# A minibinder against 4-carboxymuconolactone decarboxylase

A tyrosine on a helix of 4-carboxymuconolactone decarboxylase, from Pseudomonadota, offers a binder both an aromatic ring to pack against and a hydroxyl for hydrogen bonding. The surrounding site mixes nonpolar, amide and charged side chains, and extends to an N-terminal stretch rich in alanine and lysine.

Target sequence: MAKATKAKAGTKTKSKATKAKPNPRNKKLYDEGMKVRKAVLGAGYVDNSMAGADDFMMSFQDVTTEYCWGYVWTRPGLPKKARSMLNLAMLAALNRGPELKLHINGALNNGLTKDEIKEIFLQVAIYCGIPASLDAFKTARDVFKERGV

Starting minibinder, with 77 residues and three helices: DDVTDNDEKYMDTLRAARRLAVEAIEKGGGSKRYRAEYQELLAEAQNMSLAQLKRFIRALREDIRAFDNGELSGEPD

Modelled complex:
Amino acid sequence: MAKATKAKAGTKTKSKATKAKPNPRNKKLYDEGMKVRKAVLGAGYVDNSMAGADDFMMSFQDVTTEYCWGYVWTRPGLPKKARSMLNLAMLAALNRGPELKLHINGALNNGLTKDEIKEIFLQVAIYCGIPASLDAFKTARDVFKERGV
Amino acid sequence: DDVTDNDEKYMDTLRAARRLAVEAIEKGGGSKRYRAEYQELLAEAQNMSLAQLKRFIRALREDIRAFDNGELSGEPD
Repeated sequence: MAKATKAKAGTKTKSKATKAKPNPRNKKLYDEGMKVRKAVLGAGYVDNSMAGADDFMMSFQDVTTEYCWGYVWTRPGLPKKARSMLNLAMLAALNRGPELKLHINGALNNGLTKDEIKEIFLQVAIYCGIPASLDAFKTARDVFKERGV
Repeated sequence: DDVTDNDEKYMDTLRAARRLAVEAIEKGGGSKRYRAEYQELLAEAQNMSLAQLKRFIRALREDIRAFDNGELSGEPD
């Protein structure tokens, strides 16, 4: 039996440190937002990010989870796939490399294909500039390699 | 929307785990069982904690070493 299979099965209980607490204004939106956030970005990433938040940062986490993920991403006017397309274009144009990498992963989770991601960054090249598009292509290539796609 | 140093550490570890899983598939994927197991772990990696990812990385490095040394066979079942 390969050791990687056994390592996955060997989950261990960990002691918990005291953490900053969420204080959402609308718990229903927050709870729905957390579900969407984890589905798009990966539960491991989101859990780690929440665990790392102190009291100062927790208000930012509350706004993000409740309003970004809970209110905007759940609206029926655009499907989640289309929202990922918009985010890729905006993040590439704003030169937000780490967030772009995160959202390319999210776009793949939401069913965007490599060809669709290519088309988005070609559009960015024309309307926002070749250097930003080049960086986005490089970031996407790294993510595709990481995911074996 | 803001990626912190803590977030980057997680992303780097996830990246490493995924790259090793892909390598393990390349070395062991002639076996349908190993291929399926590594592919499942690769797909689930984004849901793992940092600690689980570190254990996964260690185990994958051992498997790759074992494939390289002939201690594990990646040939078809």

Every structure here is a computed model, and every binding outcome is a prediction drawn from such models rather than a measurement. Each mutant is made from, and compared with, the best design so far, called the incumbent.

At the start, binder helix 1 lies across that tyrosine, target Tyr45, and reaches target Glu146. Helix 2 meets the target around Gly42 and, with helix 3, holds its N-terminal stretch.

## The contact faces of helices 2 and 3

The first mutant combines L41E and A59T. Binder Leu41, in helix 2, rests against target Ala4 and Lys8, and binder Ala59, in helix 3, against target Lys3 and Ala4. The predicted annotation for the pair is strongly affinity-reducing. The mutant cannot be placed reliably on the target, so its contacts are unknown. A charge and a branched side chain may both fit poorly around the small methyl group of target Ala4, though neither edit is isolated.

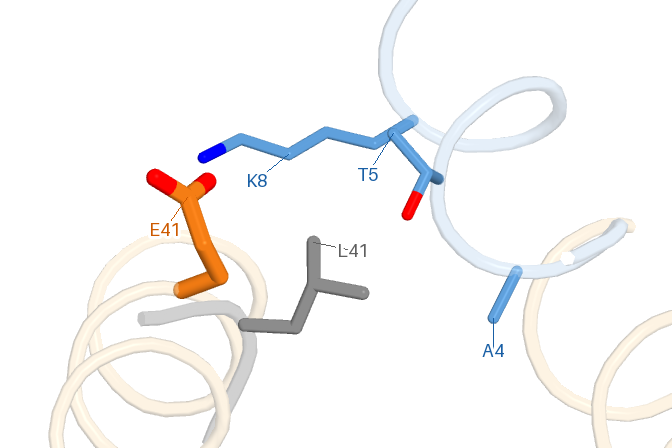
L41E laid onto the incumbent's pose near target Ala4, Thr5 and Lys8, with the old side chain gray, the new one orange and target residues blue. Only one of the repeated predictions is pictured each time, with dashes for its possible hydrogen bonds; the text follows the consensus of the predictions, so the two can differ.

N47I comes with R55K. Binder Asn47 touches target Ala43 and hydrogen-bonds to its backbone, while binder Arg55 only grazes the target around Thr11. Owing to these edits, the modelled complex weakens. Ile47 still touches target Ala43 and Lys55 settles against target Thr11, but the hydrogen bond is gone. Isoleucine has no side-chain donor, which may explain why new contacts elsewhere on helix 2 do not compensate.

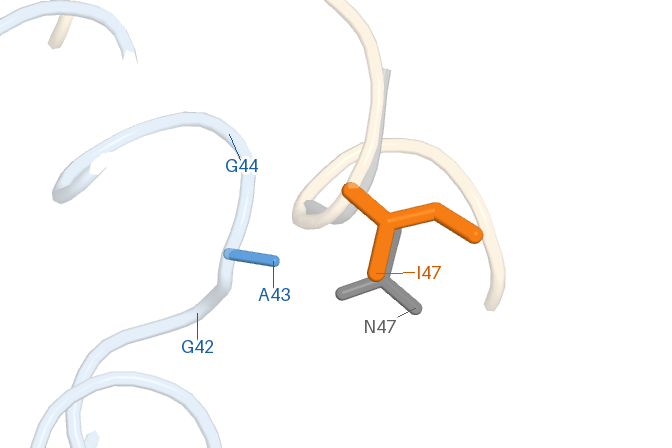
N47I beside target Gly42, Ala43 and Gly44.

Q46H and M48S alter the end of helix 2 and the following loop. Binder Gln46 lies against target Gly42, hydrogen-bonds to target Asn109 and forms a backbone-to-backbone bond with target Gly44, which binder Met48 merely brushes. Our model estimates that the pair diminishes binding. His46 keeps the backbone bond and the packing but meets Asn109 without a hydrogen bond, and Ser48 remains peripheral. A rigid ring probably cannot place its polar atoms where the flexible amide does, although M48S may contribute.

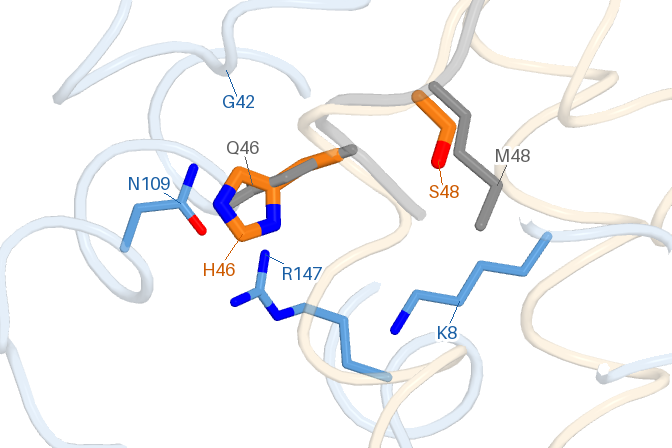
Q46H and M48S with target Lys8, Gly42, Asn109 and Arg147.

## The binder's N-terminus and the surface around target Tyr45

D1R reverses the charge of binder Asp1, which has only a glancing contact with target Glu99. For D1R, the prediction is essentially no change in binding. Arg1 skims target Phe60, Thr64, Glu99 and nearby residues without engaging any firmly, as might be expected of a mobile chain end. The starting design remains the incumbent.

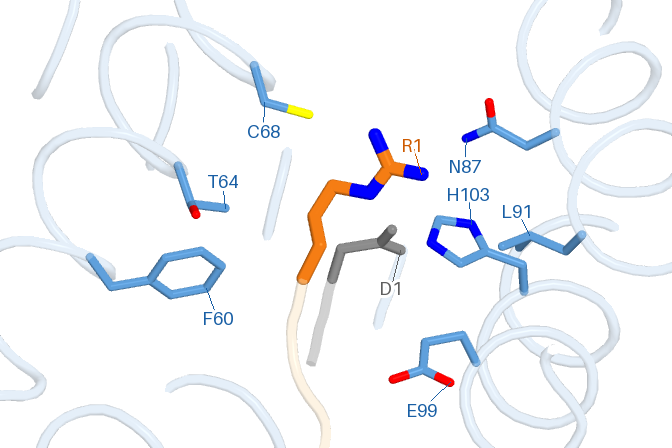
D1R with target Phe60, Thr64, Glu99 and nearby residues.

D2F replaces binder Asp2, a loop residue in faint contact with target Arg96 and Glu99. The computed annotation for D2F is affinity-enhancing. Phe2 nestles against target Phe60, Gln61 and Thr64, and its backbone hydrogen-bonds to target Tyr45. Binder Asp1 also gains a salt bridge to target Arg37, while binder Asn6 loses its backbone bond to target Asn48. The ring probably anchors the loop by covering a partly nonpolar patch that a carboxylate cannot use. This mutant becomes the incumbent.

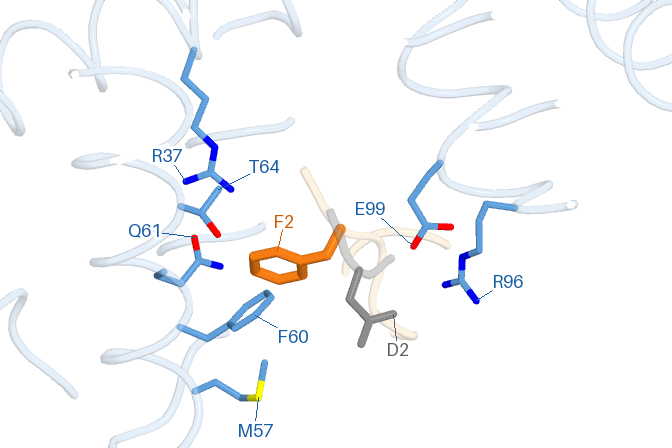
D2F with target Phe60, Gln61, Thr64, Arg96 and Glu99.

M11D is paired with Q46L. Binder Met11 sits among target Tyr45, Lys101 and Leu102, and binder Gln46 supplies the hydrogen bond to target Asn109. With these edits, the complex is expected to weaken greatly. No dependable bound arrangement emerges. Aspartate would bring charge into a nonpolar contact and leucine would remove a polar partner for Asn109, so either edit could be responsible.

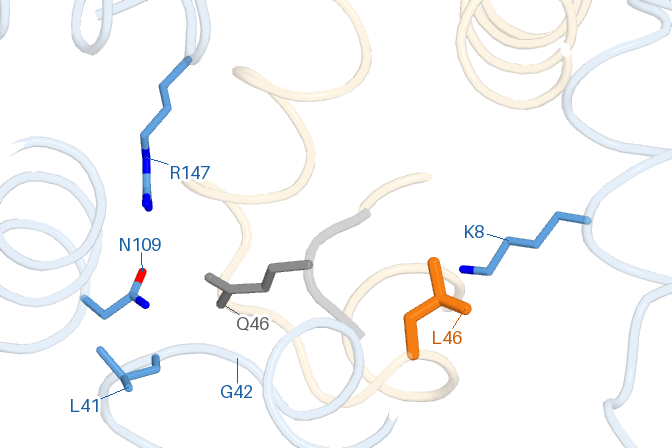
Q46L laid onto the incumbent's pose near target Leu41, Gly42 and Asn109.

D7I and E8Q remove neighbouring acids from helix 1. Binder Asp7 leans on target Tyr45 and hydrogen-bonds to both it and target Ser49, whereas binder Glu8 hardly reaches target Pro98. Our model estimates that the edits sharply diminish binding. The mutant's position on the target is too uncertain to assign contacts. D7I is the likelier cause, since isoleucine cannot accept hydrogen bonds from hydroxyl groups, but E8Q is not tested separately.

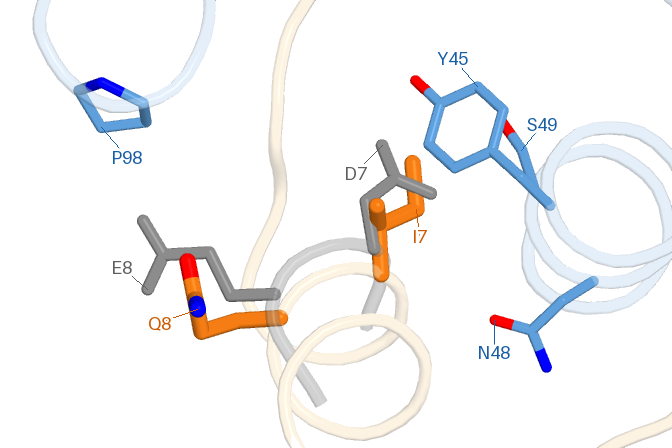
D7I and E8Q near target Tyr45, Asn48, Ser49 and Pro98.

D1M accompanies N47Q. In the incumbent, binder Asp1 pairs with target Arg37 and touches target Leu41, Trp69 and Leu102, while binder Asn47 bonds to the backbone of target Ala43. The computed result is no appreciable change in binding. Met1 rests against target His103 instead, and Gln47 preserves the hydrogen bond. Position 1 seems able to trade partners, and position 47 seems to accept either amide. Neither edit is carried forward.

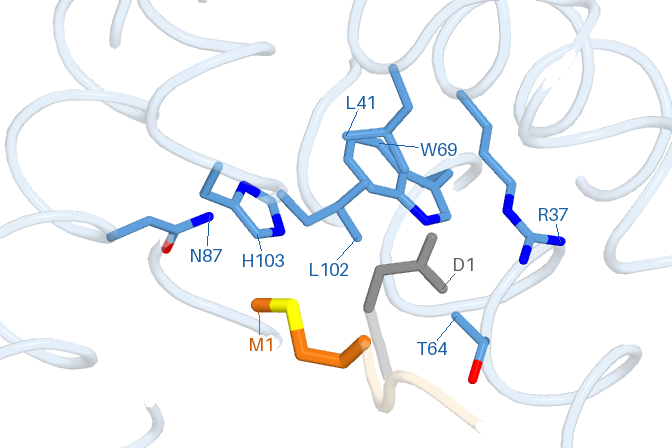
D1M with target Arg37, Leu41, Trp69, Leu102 and His103.

## The polar patch at target Asn105 and Glu146

R18L and D63M change separate parts of the interface. Binder Arg18, in helix 1, hydrogen-bonds to target Asn105, forms a salt bridge with target Glu146 and lies against the like-charged target Arg147. Binder Asp63, in helix 3, touches target Ala2 and Lys3 and bonds to the target backbone at Lys3 and Ala4. The pair is predicted to be strongly affinity-reducing. Leu18 scarcely reaches Glu146, and Met63 makes no lasting target contact. Both nonpolar replacements give up directional bonds, which plausibly accounts for the loss.

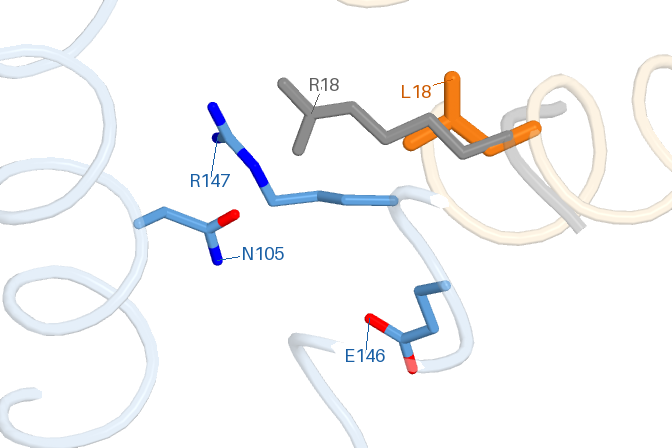
R18L facing target Asn105, Glu146 and Arg147.

R18Y changes only binder Arg18, the partner of target Asn105, Glu146 and Arg147. Owing to R18Y, the modelled complex weakens greatly. Tyr18 retains only the packing against Arg147, and a new salt bridge from binder Arg15 to Glu146 does not make up the difference. This isolates position 18 and suggests that arginine's reach and hydrogen-bond donors outweigh the cost of a nearby positive charge.

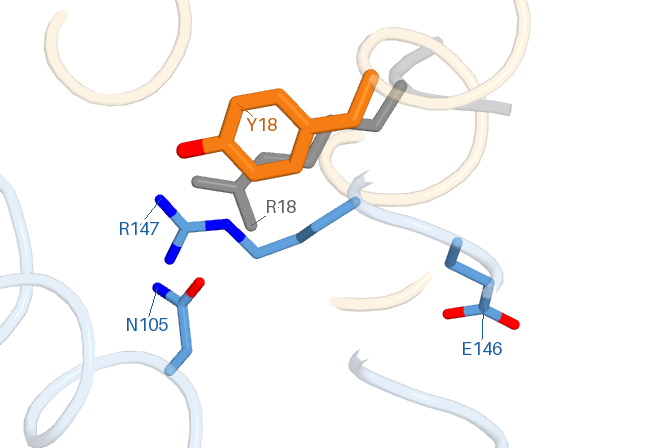
R18Y facing target Asn105, Glu146 and Arg147.

R18L next appears with R19V. Beside the well-connected Arg18, binder Arg19 only skirts target Asp142 and Glu146. The prediction for this pair is a much worse binder. Leu18 and Val19 both touch Glu146, but the bond to target Asn105 disappears, as does that from binder Asn47 to target Ala43. Hydrocarbon contact appears to be a poor substitute for the polar bonds of Arg18, and the incumbent stands.

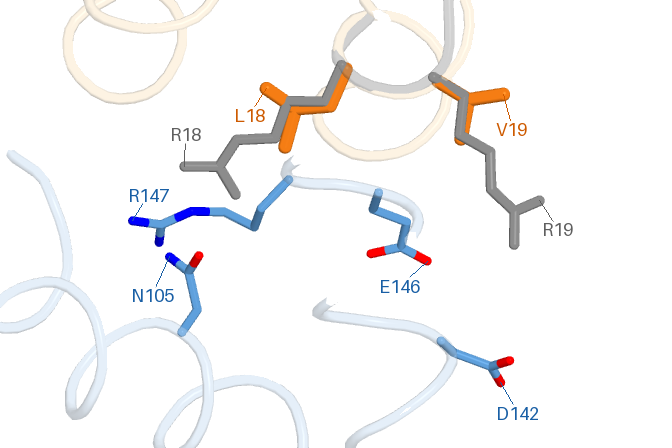
R18L and R19V with target Asn105, Asp142, Glu146 and Arg147.

## Helix 3 and the binder's N-terminal loop

R55V shortens binder Arg55, which in the present incumbent hydrogen-bonds to the backbone of target Thr11. Our model estimates that R55V leaves binding about the same. Val55 just brushes target Ala7, while binder Phe56 gains contact with target Ala7 and Lys8. The lost bond may be worth little, or the new packing may offset it. The edit is not kept.

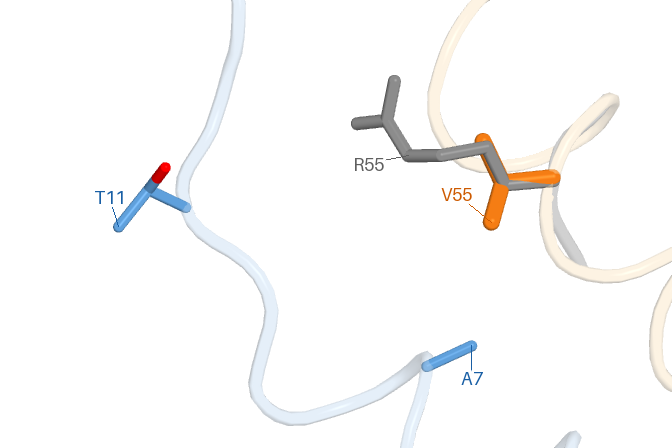
R55V near target Ala7 and Thr11.

V3I enlarges binder Val3, which sits against target Pro98, Glu99 and Leu102 and bonds to Glu99 through its own backbone. The predicted annotation for V3I is affinity-neutral. Ile3 makes the same contacts, so the extra carbon seems to add little. Elsewhere, binder Arg15 and Arg19 replace Arg18 as salt-bridge partners of target Glu146. The incumbent keeps valine.

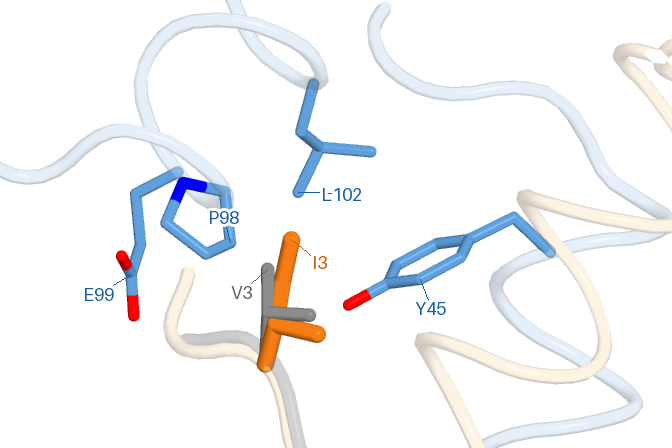
V3I among target Tyr45, Pro98, Glu99 and Leu102.

T4I and Q52Y alter binder Thr4, in marginal contact with target Met57, and binder Gln52, equally marginal at target Thr13. With both edits, the computed complex weakens. Ile4 stays loosely engaged, and Tyr52 lies against target Thr11 and Lys12. Small gains and losses occur elsewhere, including loss of the contact between binder Met11 and target Lys101, but the contacts do not clearly explain the result.

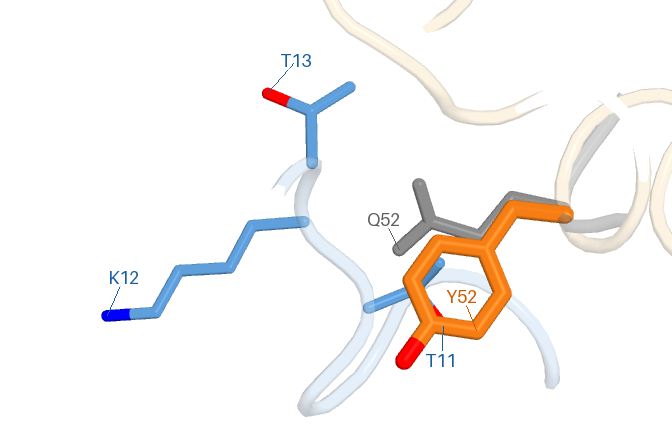
Q52Y beside target Thr11, Lys12 and Thr13.

G28A is combined with F56L. Binder Gly28, in helix 1, has no persistent target contact, and binder Phe56, in helix 3, rests on target Ala4. Together they give a better predicted binder. Ala28 remains off the interface, Leu56 keeps the contact with Ala4, and binder Tyr38 now joins it there. Alanine may steady its helix, or the smaller leucine may allow closer packing; the credit cannot be divided. Both edits pass into the new incumbent.

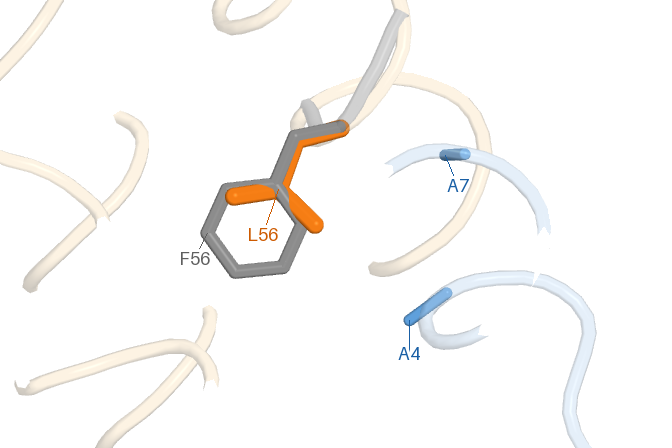
F56L near target Ala4 and Ala7.

## Helix 1 across target Asn48 and Lys101

N6T comes with M11I. Binder Asn6 hydrogen-bonds to the backbone of target Asn48, and binder Met11 spans target Tyr45, Lys101 and Leu102. The computed annotation is affinity-reducing. Thr6 loses the bond and Ile11 reaches only Tyr45. These β-branched side chains probably lack the necessary reach, though their separate effects are unknown.

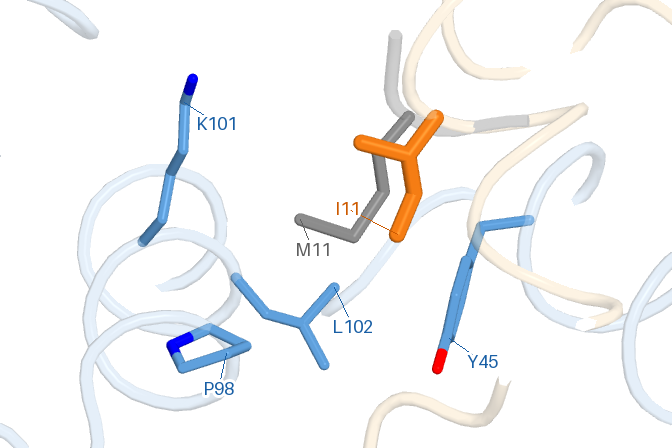
M11I among target Tyr45, Pro98, Lys101 and Leu102.

R15S and R19H replace arginines a helical turn apart. Binder Arg15 touches target Glu146 and the like-charged Lys101, and binder Arg19 lies near target Lys145. Our model estimates that the pair boosts binding. Ser15 hydrogen-bonds to Lys101 and Glu146, and His19 rests against Glu146. Binder Arg18 loses its salt bridge but keeps its bond to target Asn105. Relief of charge repulsion, together with the new hydrogen bonds, is a plausible joint explanation. Both edits are kept.

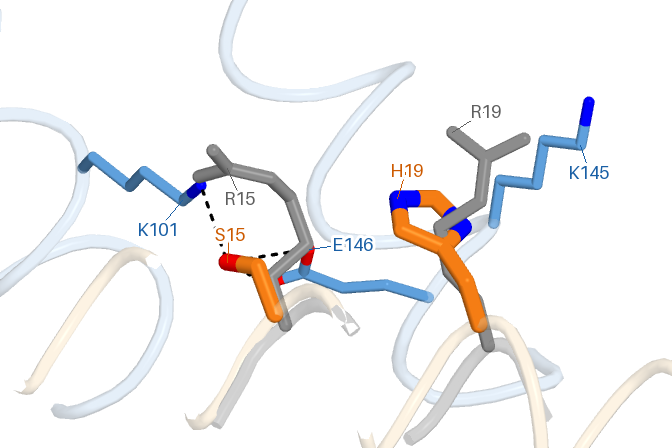
R15S and R19H with target Lys101, Lys145 and Glu146.

## The interface as a whole

The best design carries D2F, R15S, R19H, G28A and F56L, and is predicted to bind far better than the start, with a confidently modelled interface.

Final sequence: DFVTDNDEKYMDTLSAARHLAVEAIEKAGGSKRYRAEYQELLAEAQNMSLAQLKRLIRALREDIRAFDNGELSGEPD

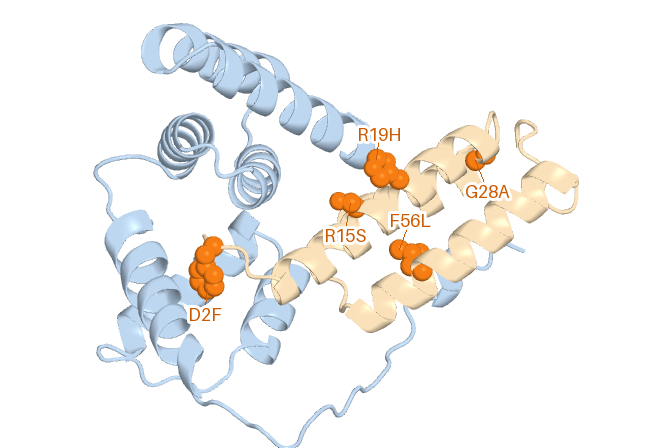
The whole final complex, with the target pale blue, the binder pale orange and side chains that differ from the start as orange spheres.

The predictions favor an aromatic ring at binder position 2, against target Phe60, Gln61 and Thr64, and arginine at position 18, within bonding reach of target Asn105. Single edits support both preferences.

Paired edits suggest the rest. On binder helix 1, the predictions favor Asn6 and Asp7 for hydrogen bonds around target Tyr45, a long, flexible nonpolar residue at 11, and uncharged polar residues at 15 and 19, where the target presents lysines. On helix 2, they favor amides at 46 and 47, for target Asn109 and the backbone of target Ala43. Around target Ala4, they favor compact nonpolar side chains at binder positions 41, 56 and 59, with binder Asp63 holding the target backbone. Binder positions 1, 3 and 55 tolerate some variation.

The changes to avoid, by these predictions, are placing acids in the nonpolar contacts at binder positions 11 and 41, crowding the target's lysines with positive charge, and exchanging the hydrogen-bonding side chains at binder positions 7, 18, 46, 47 and 63 for hydrophobic ones.